Q: What is the target, and where is its binding site?

A: It is TsaE, a tRNA threonylcarbamoyladenosine biosynthesis protein from Gammaproteobacteria. The site consists mostly of loops, with some helix and strand residues. All structures and binding outcomes here are computed predictions, and none comes from an assay.

Q: The target sequence is: MNVLKIETTSESSLYDFGKMLSEYLLPNMTVFLKGDLGAGKTTLSRGVLHGKGHEGKVKSPTYNILENYNFDNFIIYHFDLYRVKDLEELEFMGFRDYFHKDSICLIEWPEIAMNILHEPDLVIDINFKNDNRVLYITSKSKELLSTLTQKIANEN

The starting minibinder, 90 residues long, is: RPPTFDGYILSPEEDALVDAIMAADDFDPFDDDNDEADILALLDRLTAAITAVLAANPGLHPASIKIIKNAENRARRLRRVYERRQRRRQ

Structure prediction before any mutation:
């Protein structure tokens, strides 16, 4: 499995990466966002949502578990599973119903759900490197990963 | 609970600190119209939560040290945003 490694210099770089990434996210895709507290998962997610045309604020869904964003032909579900206690809580909310042909799912803190979901289209792991960030990106799609790699190389 | 803590169960004070960090992550630093009083409230919350963790547990677990460092890094970023906006007003 190939890994795309990206180094960023600021939180604005994570936002801009999210905006670029939005161009390659299609309905029926699932994205796992991993990383420690304060790494920038919500900043990246905000970039994706703004890149898709959402014009409002983007709040972390830590307390609500889920925030919905409606677009003309699809919906983005933004999850934060940090406060989820167990799989029964996910089943109670109908978690499986959010994954369908018309949705893009962005999932922060996905670890509790990994055993009940099929393989995501993207995994983005955001790590601290001093004051900067290093992103490790994997995908079940070699084509998607190759496309992202080429896009990032052309912008450097 | 996130797996980054490797089975360590957070104290109530540490759990409150995690909440303060996540509230600070909800703040959009790219929206210049955000209320500066909200920045100060987030800073106060982070500082109070760090103090509570240190007061409750003088012998800190490595996971607790990591959470405190993350909170301090976030506070430093919020402070920079606040100070930058104050300088624009001069």
């Amino acid at each position: 499995m190939n890994v795309l490694k990206i180094e960023t210099t600021s939180e604005s770089s994570l936002y801009d990466f999210g905006k670029m990434l939005s161009e390659y996210l299609l309905p029926n895709m699932t994205v796992f966002l991993k990383g420690d507290l304060g790494a920038g998962k919500t900043t990246l997610s905000r970039g994706v949502l703004h890149g898709k045309g959402h014009e409002g604020k983007v709040k972390s869904p830590t307390y609500n578990i889920l925030e919905n964003y409606n677009f003309d032909n699809f919906i983005i579900y933004h999850f934060d599973l940090y406060r989820v206690k167990d799989l029964e809580e996910l089943e109670f909310m109908g978690f499986r119903d959010y994954f369908h042909k018309d949705s893009i799912c962005l999932i922060e803190w996905p670890e509790i759900a990994m055993n009940i979901l099929h393989e995501p289209d993207l995994v983005i792991d955001i790590n601290f490197k001093n004051d900067n960030r290093v992103l490790y990106i994997t995908s079940k799609s070699k084509e998607l990963l190759s496309t992202l790699t080429q896009k990032i190389a052309n912008e450097n | 609970r996130p797996p980054t803590f490797d089975g360590y169960i957070l104290s109530p004070e540490e759990d409150a600190l995690v909440d303060a960090i996540m509230a600070a992550d909800d703040f959009d630093p790219f929206d210049d119209d955000n209320d500066e009083a909200d920045i100060l409230a987030l800073l106060d919350r982070l500082t109070a939560a760090i103090t509570a963790v240190l007061a409750a547990n003088p012998g800190l677990h490595p996971a607790s040290i990591k959470i405190i460092k993350n909170a301090e890094n976030r506070a430093r970023r919020l402070r920079r945003v606040y100070e930058r906006r104050q300088r624009r007003r001069q």

Each design is compared with the reference, meaning the best so far. What does T to N at position 4 of the binder do?

A: It ranks about the same. This loop position stays small and polar. Neither the start nor the variant can be placed reliably on the target, so there are no trustworthy contacts to compare.

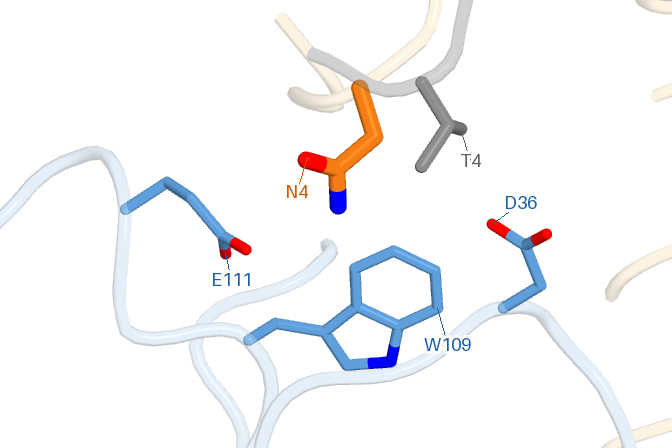
T to N at position 4, with the old side chain gray, the new one orange, and target D36, W109 and E111 blue. These views use one predicted model apiece and draw its polar contacts as dashes; only those that persist from model to model count as bonds in the text.

Q: And P to K at position 3?

A: Predicted binding is essentially unchanged. Lysine gives the loop flexibility and positive charge, but the binder's placement remains uncertain.

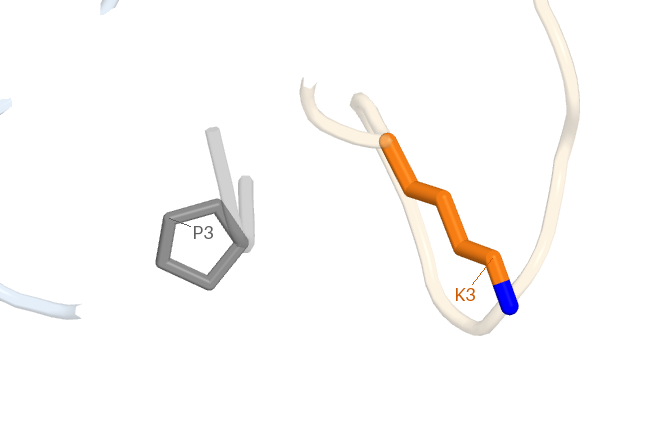
P to K at position 3, with the old binder overlaid on the new pose.

Q: What about D to E at position 28 with R to K at position 76?

A: The design is level with the reference. Both substitutions, in a loop and helix 3 respectively, preserve charge, and no dependable binding mode emerges.

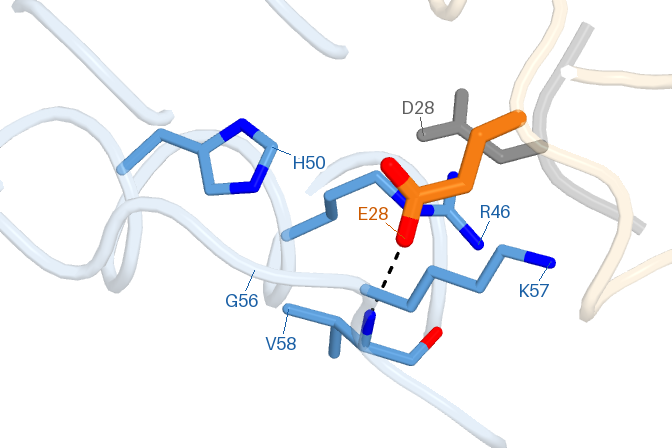
D to E at position 28, with target R46, H50 and K57.

Q: How does V to F at position 18 fare?

A: It ranks lower. An aromatic ring may be too bulky for this spot in helix 1, though no reliable contacts support that inference.

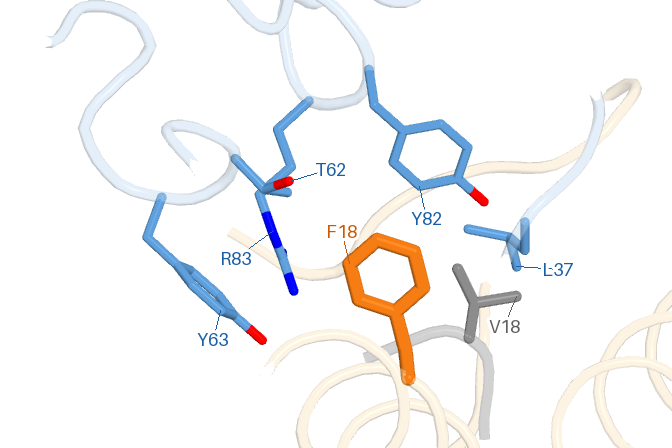
V to F at position 18, with target L37, Y82 and R83.

Q: And V to I at position 18 with F to D at position 27?

A: The pair is predicted to diminish binding. It slightly enlarges a helix 1 side chain and replaces a loop aromatic with an acid. With the docking unresolved, neither can be singled out.

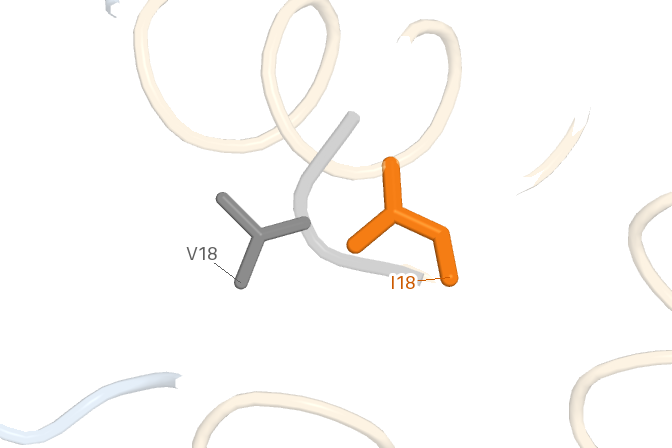
V to I at position 18, with the old binder overlaid on the new pose.

Q: What does F to S at position 5 do?

A: It is inferior by the score. The loop loses a large aromatic surface, which may matter, but the complex is too uncertain to show why.

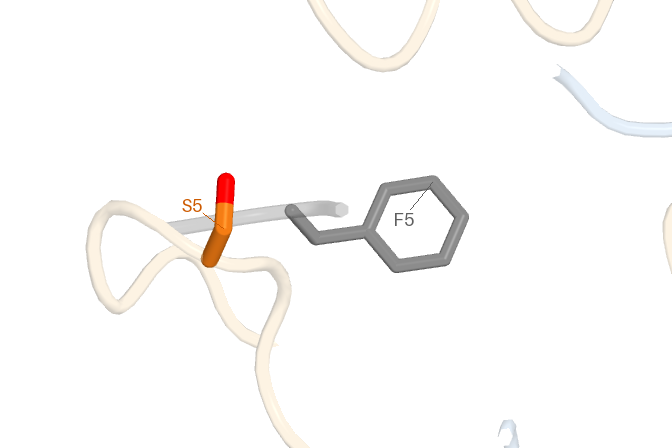
F to S at position 5, with the old binder overlaid on the new pose.

Q: How about R to G at position 1 with M to R at position 22?

A: The ranking hardly moves. A positive charge leaves the N-terminus and another appears in helix 1, and the binder still lacks a clear placement.

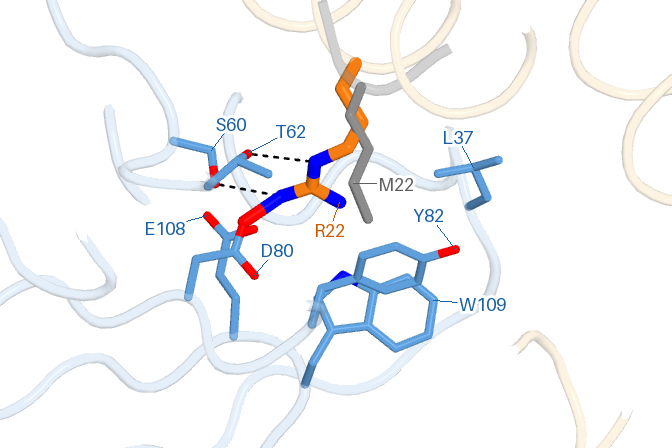
M to R at position 22, with target L37, T62, Y82 and W109.

Q: And V to E at position 18 with F to Y at position 27?

A: This design ranks lower, again without dependable contacts. Every design replacing binder V18 falls behind, suggesting that a compact hydrophobic residue suits it, although only the phenylalanine variant tests that position alone.

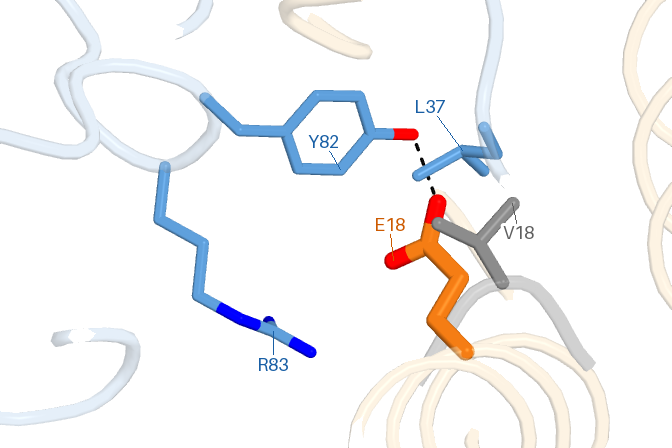
V to E at position 18, with target L37, Y82 and R83.

Q: What about R to K at position 45?

A: It is comparable by the score, so the start remains the reference. Helix 2 keeps its positive charge, and the docking stays unsettled.

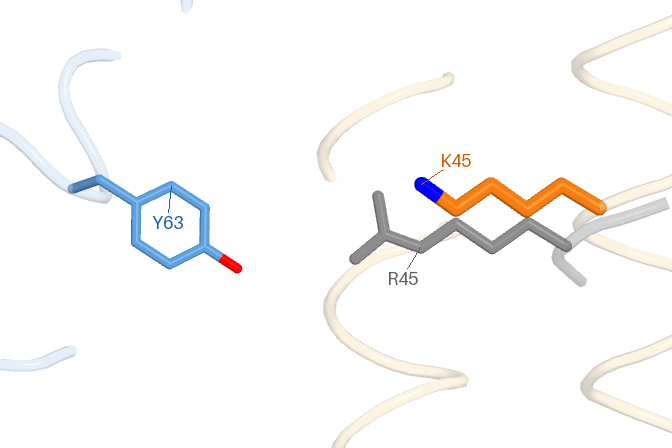
R to K at position 45, with target Y63.

Q: What happens with F to V at position 30 and V to I at position 81?

A: Together they are predicted to boost binding greatly, and both carry forward into the new reference. The binder now has a well-defined pose, meeting the target mainly through helices 1 and 3. Yet neither V30, in a binder loop, nor I81, in helix 3, touches the target consistently, so their contacts do not explain the gain. An effect on the binder's own shape is possible, from either substitution or both.

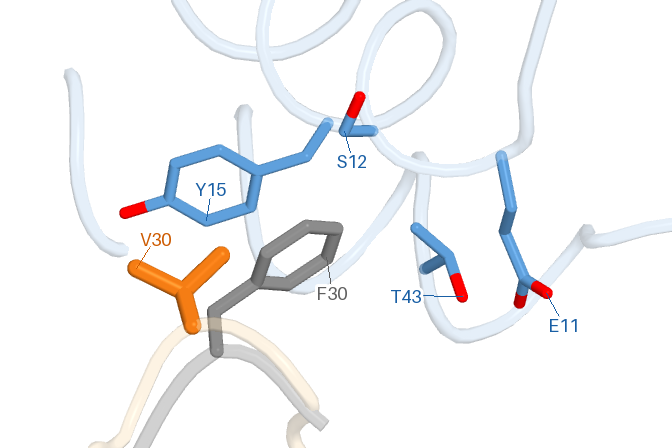
F to V at position 30, with target E11, S12, Y15 and T43.

Q: On that reference, what does F to Y at position 5 do?

A: It ranks higher and becomes the reference. Binder F5 has no lasting target contact, whereas Y5 rests against target D36 and L37 and hydrogen-bonds to D36. The added hydroxyl plausibly anchors the loop while the ring supplies packing that serine cannot.

Elsewhere, the backbone of binder T4 gains a hydrogen bond to target Y82, and binder R1 no longer sits near the like charge of target R83. Packing is lost between binder P2 and target Y82, and between binder K66 and target D36.

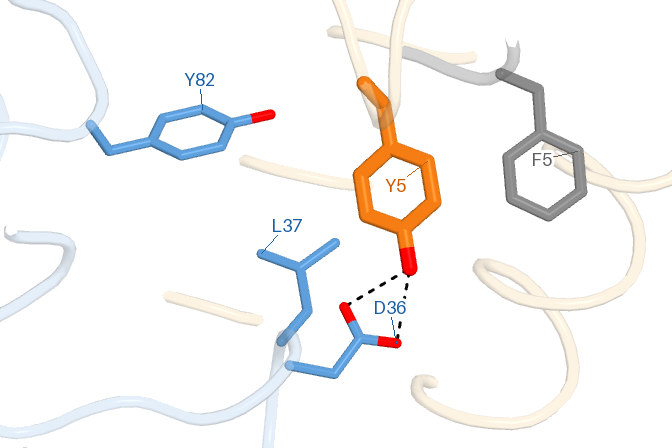
F to Y at position 5, with target D36, L37 and Y82 and the old binder overlaid on the new pose.

Q: How about M to E at position 22 with D to I at position 26?

A: The design ranks far lower, and its pose is no longer reliable. In the reference, binder M22 nestles among target L37, T62, Y82 and W109. Binder D26, also in helix 1, lies against target K59 and hydrogen-bonds to the backbone of target S60, while its own backbone bonds to target R46.

Burying glutamate among largely hydrophobic neighbors is probably costly, and isoleucine has no side-chain hydrogen bonding, so either could be responsible. The earlier neutral design with arginine at position 22 says little about this, since its reference has no settled interface to lose.

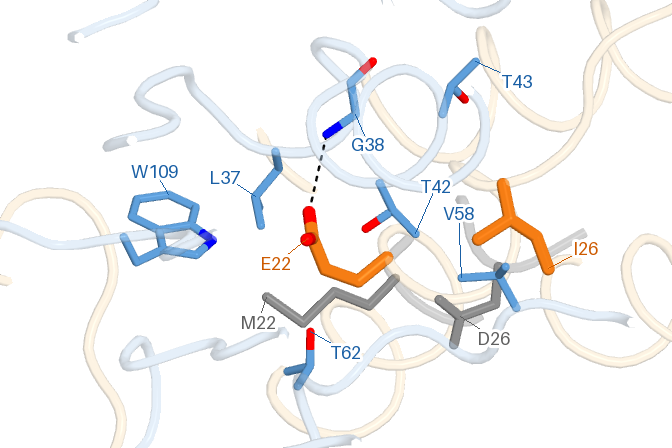
M to E at position 22 and D to I at position 26, with target L37, T42, T62 and W109.

Q: And R to Q at position 1 with D to H at position 25?

A: These are predicted to diminish binding sharply. Binder Q1 still touches target K85 but lacks the hydrogen bond R1 makes to its backbone. In helix 1, binder D25 hydrogen-bonds to the backbone of target G38, while H25 merely leans against that residue.

Other contacts go too: binder D26 and N70 lose hydrogen bonds to target R46 and D36 respectively, and binder I67 leaves target L37. Aspartate's fit to the target backbone may outweigh its repulsion from nearby target E11, but the substitutions are not tested separately.

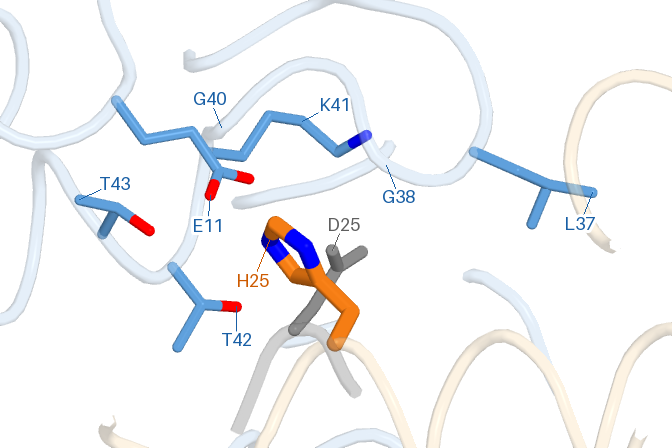
D to H at position 25, with target E11, L37 and G38.

Q: What does N to F at position 70 do?

A: By the score, it is inferior. Binder N70, in helix 3, hydrogen-bonds to target D36 and the backbone of L37 while touching L37 and F128. Phenylalanine contacts those same residues without the hydrogen bonds. Binder N73 also loses its contacts with target F128 and N130, and binder T4 its bond to target Y82. Extra hydrophobic bulk seems a poor exchange for a well-placed amide.

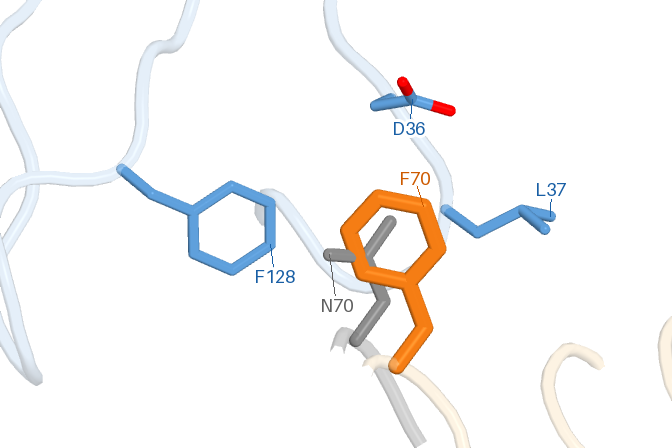
N to F at position 70, with target D36, L37 and F128.

Q: What about R to A at position 76 with R to W at position 77?

A: Predicted binding stays about the same, and the reference is kept. In helix 3, alanine gives up the salt bridge from binder R76 to target D131. Tryptophan stays against target E11 but loses the salt bridge binder R77 makes there. Binder R80 also loses its bridge to target D131, and binder N73 its hydrogen bonds to target N130 and D131. These polar contacts may contribute little, or tryptophan's packing may compensate.

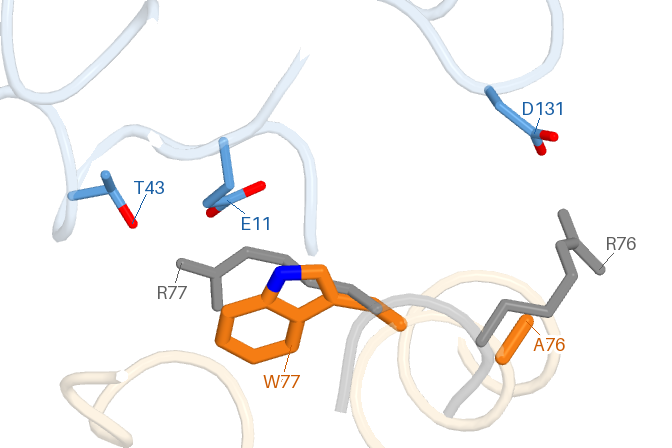
R to A at position 76 and R to W at position 77, with target E11, T43 and D131.

Q: And K to D at position 66 with N to T at position 73?

A: That pair is far inferior by the score, and the binder's placement becomes uncertain. Binder K66 forms a salt bridge with target D36, so aspartate would put acid beside acid. Further along helix 3, binder N73 touches target F128 and hydrogen-bonds to D131, R133 and the N130 backbone, which shorter, branched threonine may not reach. The previous design tolerates losing some of those bonds, hinting at the charge reversal, but neither substitution is isolated.

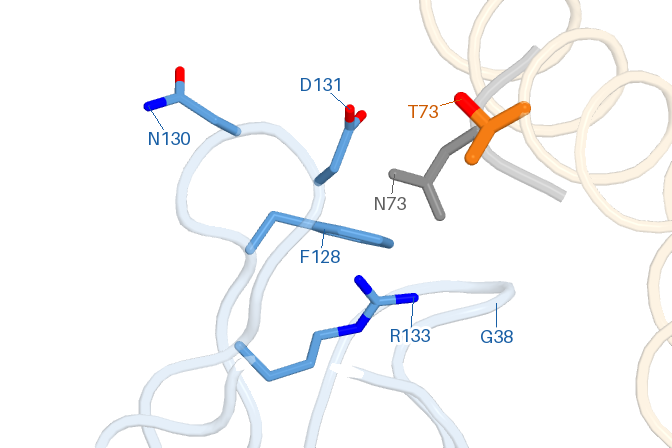
N to T at position 73, with target F128, N130, D131 and R133.

Q: How does D to W at position 19 fare?

A: It ranks far lower. Binder D19, in helix 1, forms a salt bridge with target R83 and both touches and hydrogen-bonds to target Y63. Tryptophan offers only packing against target T62 and R83. Binder D15 also loses its bridge to R83, and the backbones of binder T4 and D26 lose their bonds to target Y82 and R46, although D26 gains contact with target S60. This patch appears to need a small, negatively charged partner.

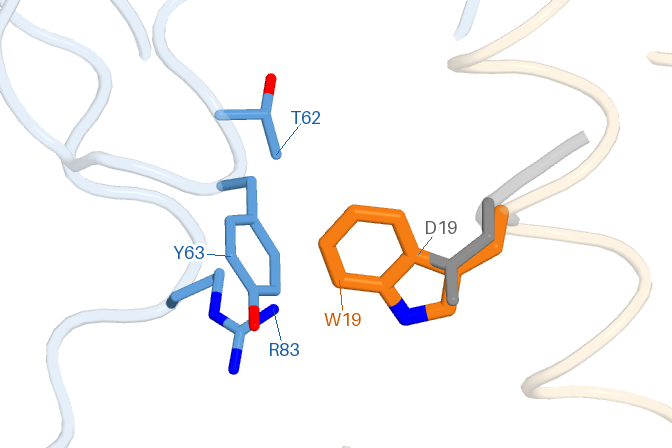
D to W at position 19, with target T62, Y63 and R83.

Q: Which design is best overall?

A: The one combining F to Y at position 5, F to V at position 30 and V to I at position 81. It ranks far higher than the start and has a confidently predicted interface.

Its sequence is: RPPTYDGYILSPEEDALVDAIMAADDFDPVDDDNDEADILALLDRLTAAITAVLAANPGLHPASIKIIKNAENRARRLRRIYERRQRRRQ

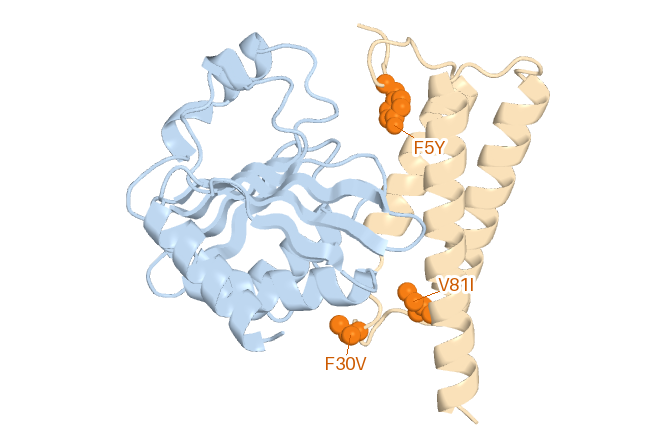
The final complex, with the target pale blue, the binder pale orange, and side chains differing from the start as orange spheres.

Q: What does this target want from a binder?

A: The predictions favor a hydrophobic center surrounded by well-matched polar groups. Binder V18, I21, M22 and I67 gather around target L37, with M22 also reaching Y82 and W109. Single substitutions give the clearest preferences: tyrosine at binder position 5 and a small amide at 70, both facing target D36 and L37, and an acid at 19 for target Y63 and R83.

Paired substitutions more tentatively support keeping binder R1, M22, D25, D26, K66 and N73, along with V30 and I81, while positions 76 and 77 look more tolerant. The predictions disfavor bulky aromatics at binder positions 18, 19 and 70, and possibly acids at 22 and 66, where they would face hydrophobic neighbors or another negative charge.